The target was an SMI1/KNR4 family protein from Phenylobacterium sp. Its site combined acidic loops, exposed hydrophobic side chains, one face of a helix and a C-terminal stretch able to pair with a strand. All structures and binding effects here were computed, not measured, and may be mistaken.

Target sequence: MSRRRLRLARRSVAREPIEAELGTALPQDYKDFVRIYDEGEFMEFLGIHVPACRSPHVRFEAEVHAVQKALLDDEGLAYPLWPNPGGLIVFGKTDFGDYLFWLPHGPPENWRVVVWGRGLQKFETFDRDLTEFLAGLATGEILPEDFPEGMLPCDHLFRPSSEFPSATILPSVDAAK

The first template, a 74-residue minibinder: MLRELGRRRSGEADSSRPDQFPPVVQQALEAAPDADAWSGIAQTPSGKLYQVRVWRDPDGPPTRWRYDLARLRR

Backbone model:
Amino acid sequence: MSRRRLRLARRSVAREPIEAELGTALPQDYKDFVRIYDEGEFMEFLGIHVPACRSPHVRFEAEVHAVQKALLDDEGLAYPLWPNPGGLIVFGKTDFGDYLFWLPHGPPENWRVVVWGRGLQKFETFDRDLTEFLAGLATGEILPEDFPEGMLPCDHLFRPSSEFPSATILPSVDAAK
Amino acid sequence: MLRELGRRRSGEADSSRPDQFPPVVQQALEAAPDADAWSGIAQTPSGKLYQVRVWRDPDGPPTRWRYDLARLRR
């Protein structure tokens, strides 16, 4: 164990670099989820961001800043975004550019999920923590308005990124010609 | 034959802000260098197929693009 890690353990709540940057601990169910599952894809369309992961477009540290740029110029945001006081903290996104956030009110174990749908450009709040939200998606109990219909039953509830092939753009007819 | 699953999803973003596009849409824009519109099939890293359409917003600034996506199944 390096001397640097020992000296940086001055605050048990913000021991991880991302927690220090955010100014708060993250929910334990999220930490358990990312420890068990790592990088991958939930229900074939949803990525949960992972701290310090190899892929920058699902790296928690990168995405918490990127969402500001992606949404700051959108008119009509009903919620502030981190680092504004009480601002939403992004933790996931879909293939369609929807975002999943925590509403960081109270202790991290009480944080609720908020979805921003890219198509409707609307926030939708859920009285669910991360674990309850994902379970609700997987059982079909929950379907945010902007999420894809017809994803259940899915072939894989979770697929690790290590199983992914490289992305490819397939040839097609130019419909706009 | 590929078929669409669920409803199509749409959005818009400025081409000077590539971080505002879903990755498959960003790839589609990069593949269509000289067109005002493009339509094609993109594959995600996990192997999923999407019909992607992008077109320049006729009512917006010159850099404004609109897009839609539809999930496809083999």

Thr44Arg/Arg71His in the binder was predicted to impair binding. Thr44 had only grazed target Ala167, while Arg71, on the fourth strand, had formed a salt bridge with target Glu44. Histidine is shorter and mostly uncharged, so it probably could not keep that bridge. The variant could not be placed reliably, however, and either change may have been responsible. The template was kept.

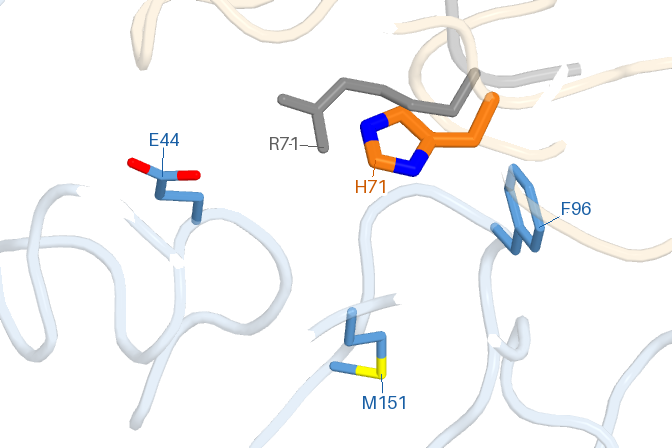
Arg71His near target Glu44, Phe96 and Met151, with the old side chain gray, the new one orange and target residues blue. In every panel, a dashed line is a polar contact in that particular model; the discussion ignores those that don't recur across predictions.

With Gln43Met, predicted affinity rose. Gln43, on the binder's second strand, had made a backbone hydrogen bond with target Thr168, whereas methionine found no lasting partner at this stage. The binder shifted: its Arg7 gained hydrogen bonds to the backbone of target Met43 and Glu44 and settled against target Pro148, while its Lys48 lost a hydrogen bond to the Glu44 backbone. The benefit seemed to come indirectly, through this repositioning. The design became the template.

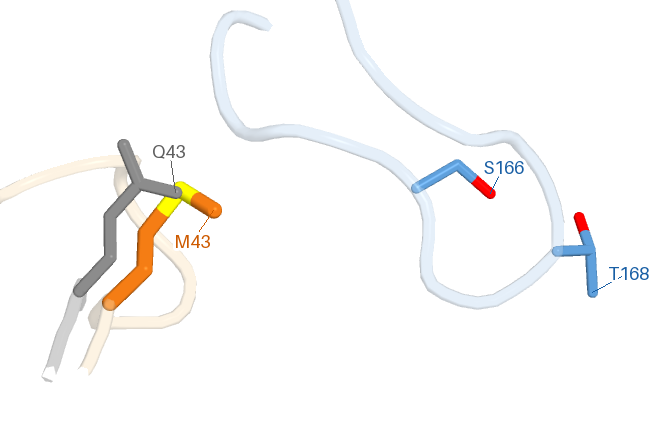
Gln43Met beside target Ser166 and Thr168.

Arg7Asn/Arg17Asn was predicted to be neutral. Binder Arg7 had hydrogen-bonded to the target backbone at Met43, Glu44, Gly150 and Met151 and lain against Pro148 and Met151. Asparagine kept only the Pro148 contact. Meanwhile, binder Asn17 bonded to the backbone of target Lys69, which arginine had merely brushed, and binder Arg9 gained packing against target Asp146. Either the gains offset the losses or the Arg7 hydrogen bonds were worth little. Neither change was retained.

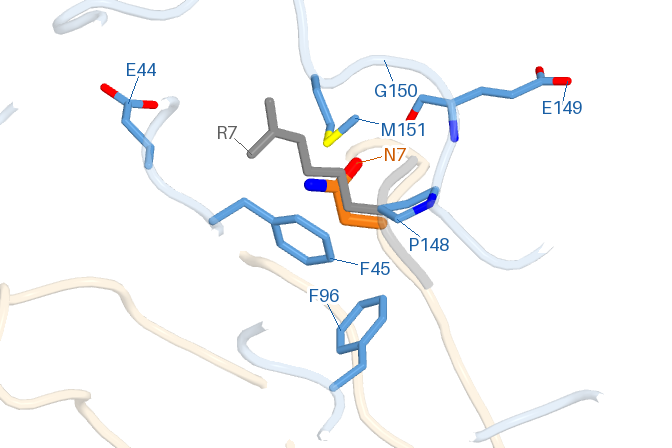
Arg7Asn among target Glu44, Phe45, Phe96 and Pro148 through Met151.

Lys48Arg/Leu69Trp was predicted to destabilize the complex severely. In the template, Lys48 on the third strand formed salt bridges with target Glu41 and Asp95, and Leu69 on the fourth rested against target Phe96. The changes preserved charge and hydrophobicity, respectively, but added bulk. Crowding was therefore plausible, although no dependable arrangement emerged to confirm it, and the design was dropped.

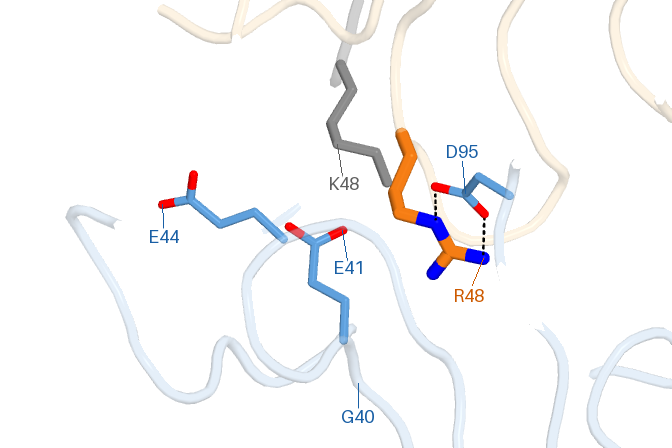
Lys48Arg with target Glu41, Glu44 and Asp95.

Predicted affinity fell sharply with Arg7Pro/Arg9Tyr/Arg71Met. Arg9, on the binder's first strand, had lain against target Phe96 and Gly119 and formed salt bridges with target Asp98 and Asp146, which tyrosine cannot do. Proline could not donate the hydrogen bonds of binder Arg7, and Met71 removed a charge near target Glu44. The binder's placement became uncertain, perhaps because so much positive charge was lost opposite an acidic surface. The template stood.

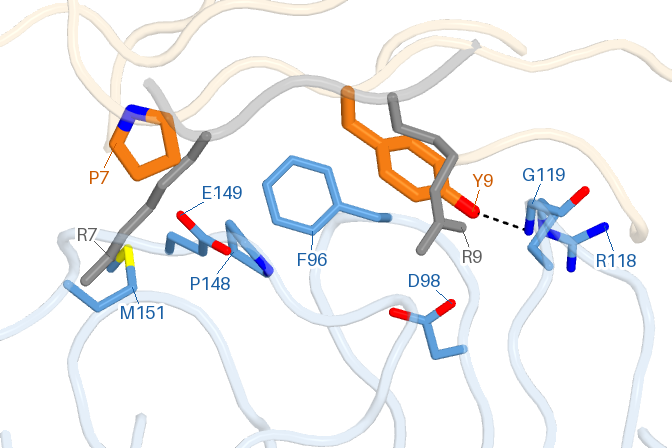
Arg7Pro and Arg9Tyr near target Phe96, Asp98, Gly119, Pro148 and Met151.

Gln20Asp/Pro45Ser/Lys48Arg was predicted to be strongly deleterious. Binder Gln20 had made only glancing contact with target Ala70 and Arg118, as had binder Pro45 with target Phe164 and Pro165. Disturbing the Lys48 salt bridges was one possible cause, and loosening a binder loop by removing its proline was another. Without a trustworthy structure these could not be separated, and the changes were discarded.

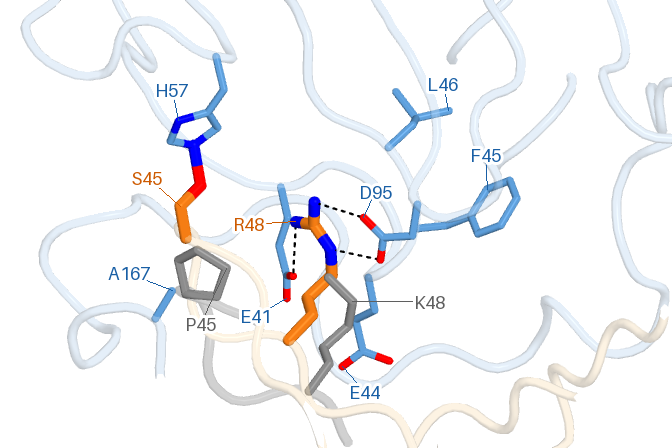
Lys48Arg and Pro45Ser with target Glu41, Glu44, His57, Asp95 and Ala167.

Arg8Pro/Leu69Arg was predicted to weaken binding greatly. Binder Arg8 had hardly engaged target Phe96 and Pro148, but proline lacks a backbone amide hydrogen and could have distorted the strand carrying Arg9. Leu69Arg put a charge where a hydrophobic side chain had met target Phe96. The model settled on no clear binding mode, and the template remained.

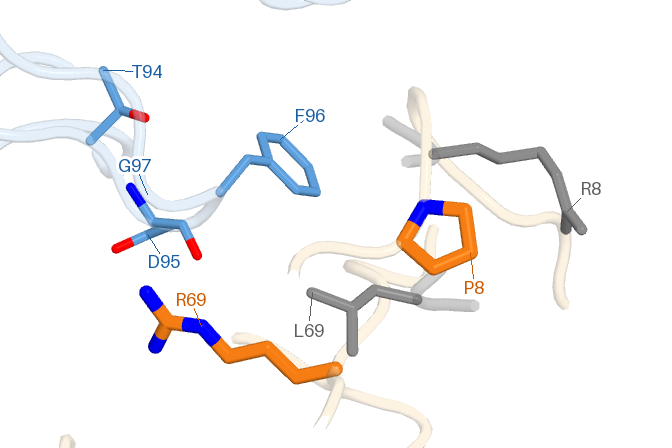
Leu69Arg and Arg8Pro around target Thr94 through Gly97.

For Arg9Lys/Leu69Glu, the predicted fall in affinity was large. Lysine kept the charge at binder position 9 but lacked the flat guanidinium group that probably helped arginine engage target Phe96, Asp98 and Asp146 together. Glutamate at binder position 69 replaced a nonpolar partner of Phe96 with an acid in already acidic surroundings. Both explanations were tentative because the bound geometry was unresolved. The design was set aside.

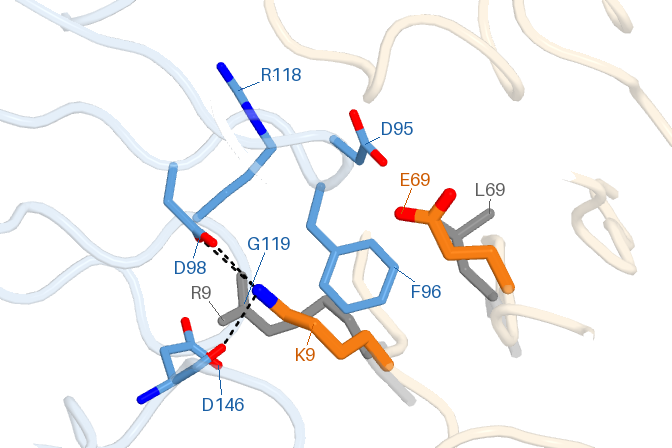
Arg9Lys and Leu69Glu near target Asp95, Phe96, Asp98 and Asp146.

Pro23Asp/Lys48Arg/Arg74Asp was predicted to impair binding. Binder Arg48 kept the salt bridges to target Glu41 and Asp95 and added packing against Asp95. Nearby, though, binder Ser46 lost its backbone hydrogen bond to target Arg159 and its contact with target Phe164, suggesting that arginine fitted at a neighbor's expense. Binder Arg7 traded a hydrogen bond to the target Glu44 backbone for a salt bridge with that residue. Neither new aspartate held a target contact, but their negative charge may also have been costly. The template was unchanged.

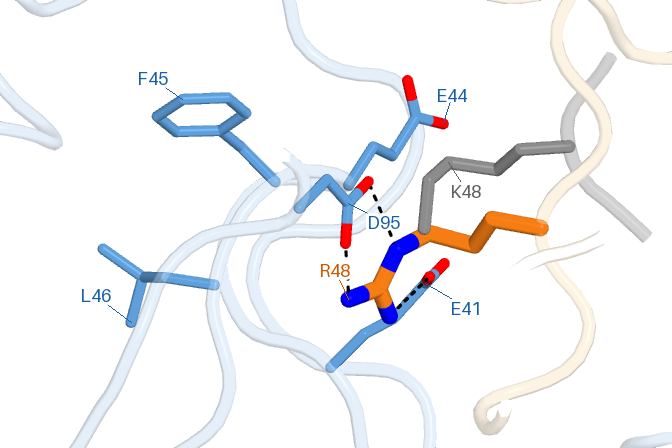
Lys48Arg beside target Glu41, Glu44, Phe45, Leu46 and Asp95.

Pro22Tyr/Gly47Thr/Lys48Arg was predicted to destabilize the complex markedly. Binder Pro22 had sat against target Phe96, and binder Gly47, between Ser46 and the salt-bridging Lys48, had skimmed target Pro165. Every replacement was larger, and exchanging proline or glycine also alters backbone preferences. A poor fit seemed likely, but the complex was too uncertain to locate the problem, and nothing was carried forward.

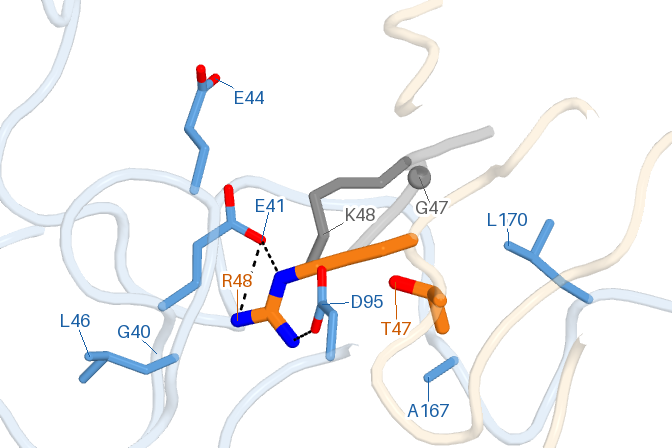
Lys48Arg and Gly47Thr near target Glu41, Glu44, Asp95, Ala167 and Leu170.

Arg8Met/Ser46Tyr brought a steep fall in predicted affinity. Binder Arg8 had been peripheral, whereas Ser46 had hydrogen-bonded to target Glu41, bonded through its backbone to target Arg159 and nestled against target Phe164. Tyrosine carries its hydroxyl at the far end of a bulky ring and probably could not reproduce that compact arrangement. No reliable placement was obtained, and the template was kept.

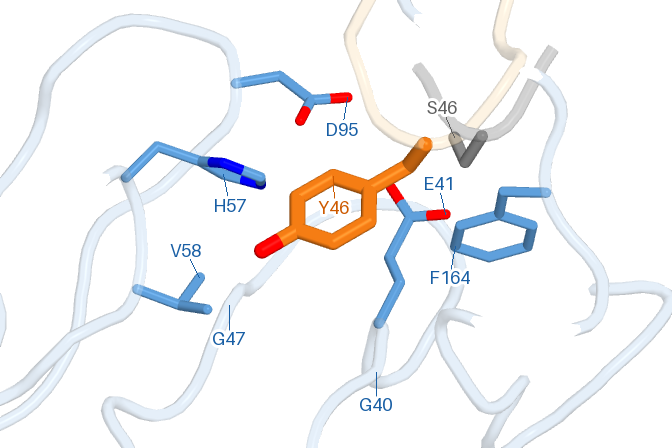
Ser46Tyr among target Glu41, His57, Val58, Asp95 and Phe164.

Arg9Tyr/Lys48Glu/Arg71Tyr was predicted to be highly deleterious. The changes removed the charge with which binder Arg9 had paired with target Asp98 and Asp146, reversed the one facing target Glu41 and Asp95, and neutralized another near target Glu44. Lost attraction and new repulsion were the simplest interpretation, though the variant's own contacts could not be established. It was not adopted.

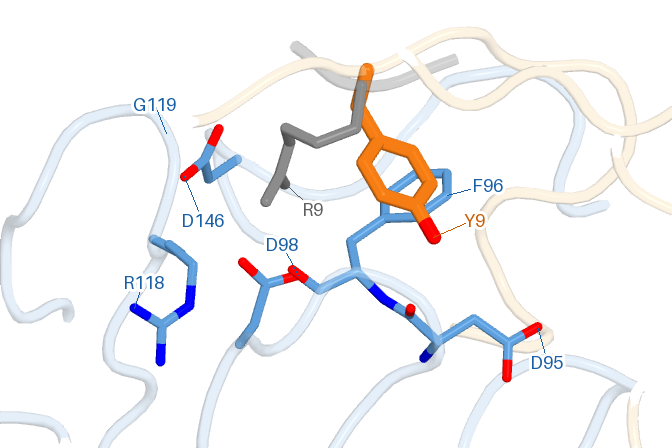
Arg9Tyr, laid onto the earlier design's pose, with target Asp95, Phe96, Asp98, Gly119 and Asp146.

Gly6Pro/Arg7Phe/Trp38Arg was predicted to strengthen binding. In place of arginine's hydrogen bonds, binder Phe7 packed among target Phe45, Pro148, Gly150 and Met151, a largely nonpolar patch suited to an aromatic ring. Binder Pro6 lightly touched target Glu149 and Gly150 and may have stiffened its own loop. Binder Arg38 just reached target Asp174 through Ala176, whereas tryptophan had held no consistent contact.

The binder also moved. Its Arg8 gained a backbone hydrogen bond with target Glu149, its Gln20 bonded to target Gln121, and its Arg9 packed against target Asp146 while giving up the salt bridge to Asp98. Binder Ser46 lost its bond to target Arg159. Although the new hydrophobic packing was an appealing explanation, no change was tested alone. All three entered the template.

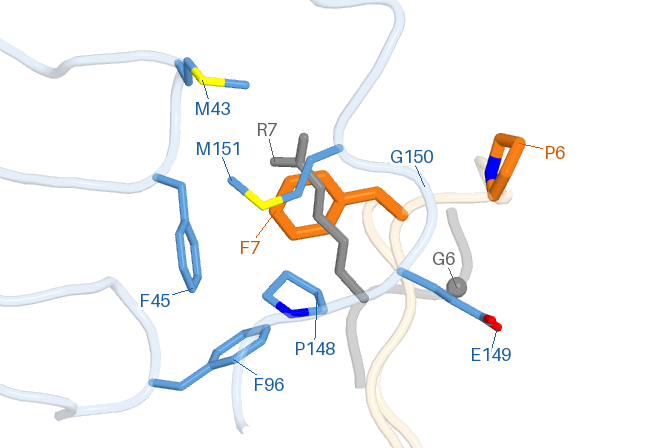
Arg7Phe and Gly6Pro with target Phe45, Phe96 and Pro148 through Met151.

Phe21Gln alone was predicted to weaken binding severely. Both side chains made only faint contact with target Arg118. Binder Gln20 lost its hydrogen bond and packing with target Gln121, while binder Arg9 regained its bridge to target Asp98. These differences did not readily explain so large an effect. The phenylalanine may have supported the shape of the binder's own loop, and it stayed in the template.

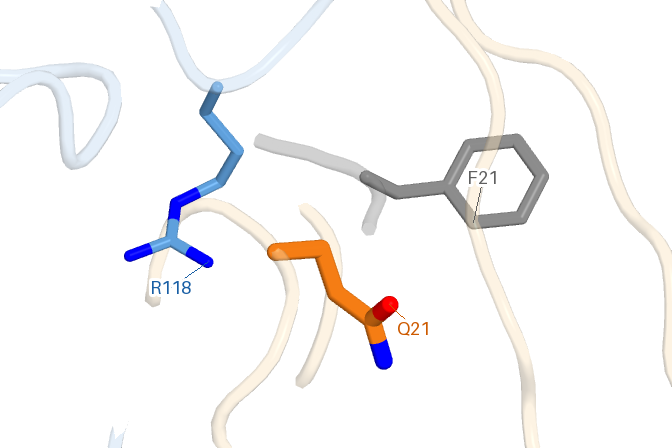
Phe21Gln next to target Arg118.

Asp19Tyr/Ala28Ile was predicted to be beneficial. Binder Tyr19 preserved aspartate's backbone hydrogen bond to target Arg118 and added packing against Ala66, Lys69 and Ala70 on the target helix, where methyl groups and a lysine's hydrocarbon stem can support a ring. Binder Ile28 met target Val173 as alanine had, with more nonpolar surface to offer. Binder Gln20 left target Gln121 for hydrogen bonds with Ala70 and Arg118, binder Pro22 gained contact with that arginine, and binder Arg8 lost its bond with target Glu149. Either change could have contributed, and the pair was carried into the template.

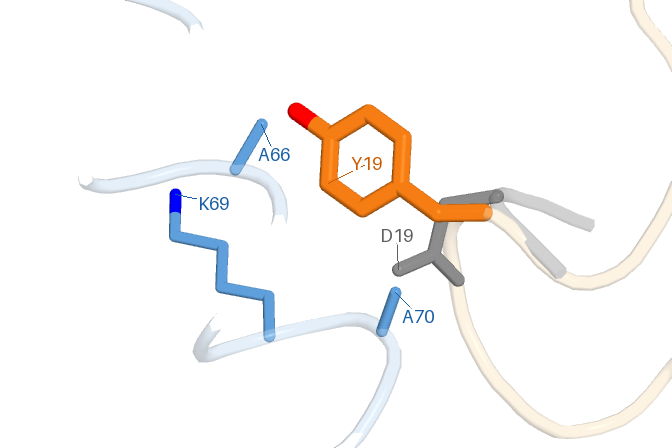
Asp19Tyr, with the old binder laid onto the new pose, beside target Ala66, Lys69 and Ala70.

With Phe7Trp/Arg38Lys/Tyr50Asp, predicted affinity fell a long way. Binder Tyr50 had hydrogen-bonded to target Asp95 and packed against Asp95 and Phe96. Aspartate scarcely reached Phe96 and brought a like charge toward Asp95. Binder Trp7 lacked phenylalanine's contacts with target Phe96 and Met151, while position 38 remained marginal. Binder Thr44 and Arg71 gained contacts around target Asp95 and Glu44, but binder Tyr19 lost target Ala66, and binder Gln20 lost its hydrogen bonds. Poorer coverage of Phe96 plausibly contributed, and the design was rejected.

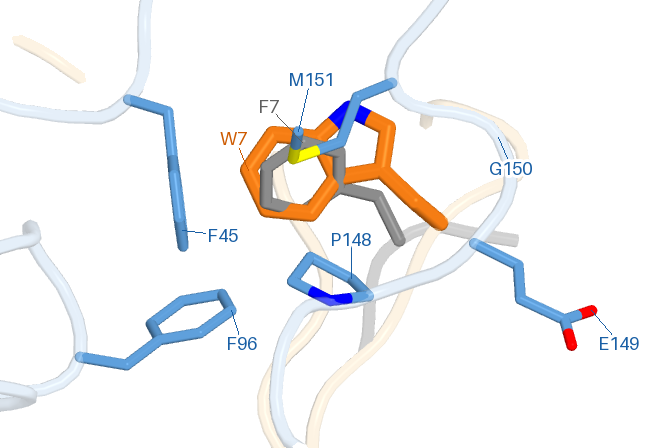
Phe7Trp among target Phe45, Phe96, Pro148, Gly150 and Met151.

The best design overall carried Gly6Pro/Arg7Phe/Asp19Tyr/Ala28Ile/Trp38Arg/Gln43Met. It was predicted to bind far better than the starting design, and its interface was modelled with confidence.

Final sequence: MLRELPFRRSGEADSSRPYQFPPVVQQILEAAPDADARSGIAMTPSGKLYQVRVWRDPDGPPTRWRYDLARLRR

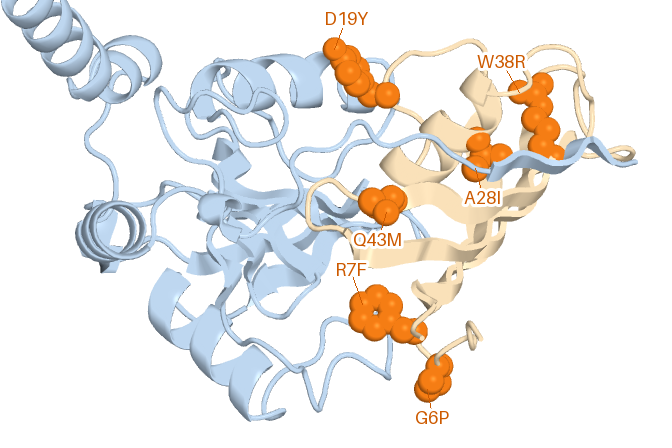
The whole final complex, with the target pale blue, the binder pale orange and side chains that differ from the start as orange spheres.

Taken together, the predictions favored a binder that surrounded target Phe96 with nonpolar surface, supplied here by Phe7, Pro22, Tyr50 and Leu69, and met the neighboring acids with positive charge. Binder Arg9 paired with target Asp146, Lys48 with target Glu41 and Asp95, and Arg71 with target Glu44. Binder Tyr50 added a hydrogen bond to target Asp95, and the small, polar Ser46 fitted among target Glu41, Arg159 and Phe164.

Around that center, the favored binder had an aromatic ring at position 7 against the target's Pro148 loop and another at position 19 against the target helix. Its hydrophobic Ile28 and Met43 met target Val173 and Ile169, respectively, while its second strand paired backbone to backbone with target Ser172, Asp174 and Ala176.

The predictions disfavored glutamine in place of binder Phe21, despite that residue's slight contact with the target. They also went against designs that replaced Arg9, Lys48 or Leu69, even with similar chemistry, removed the charge of Arg71, enlarged Ser46, or introduced acids facing the target's acidic loops. Those latter changes always came with others, so each caution about an individual position remained an inference.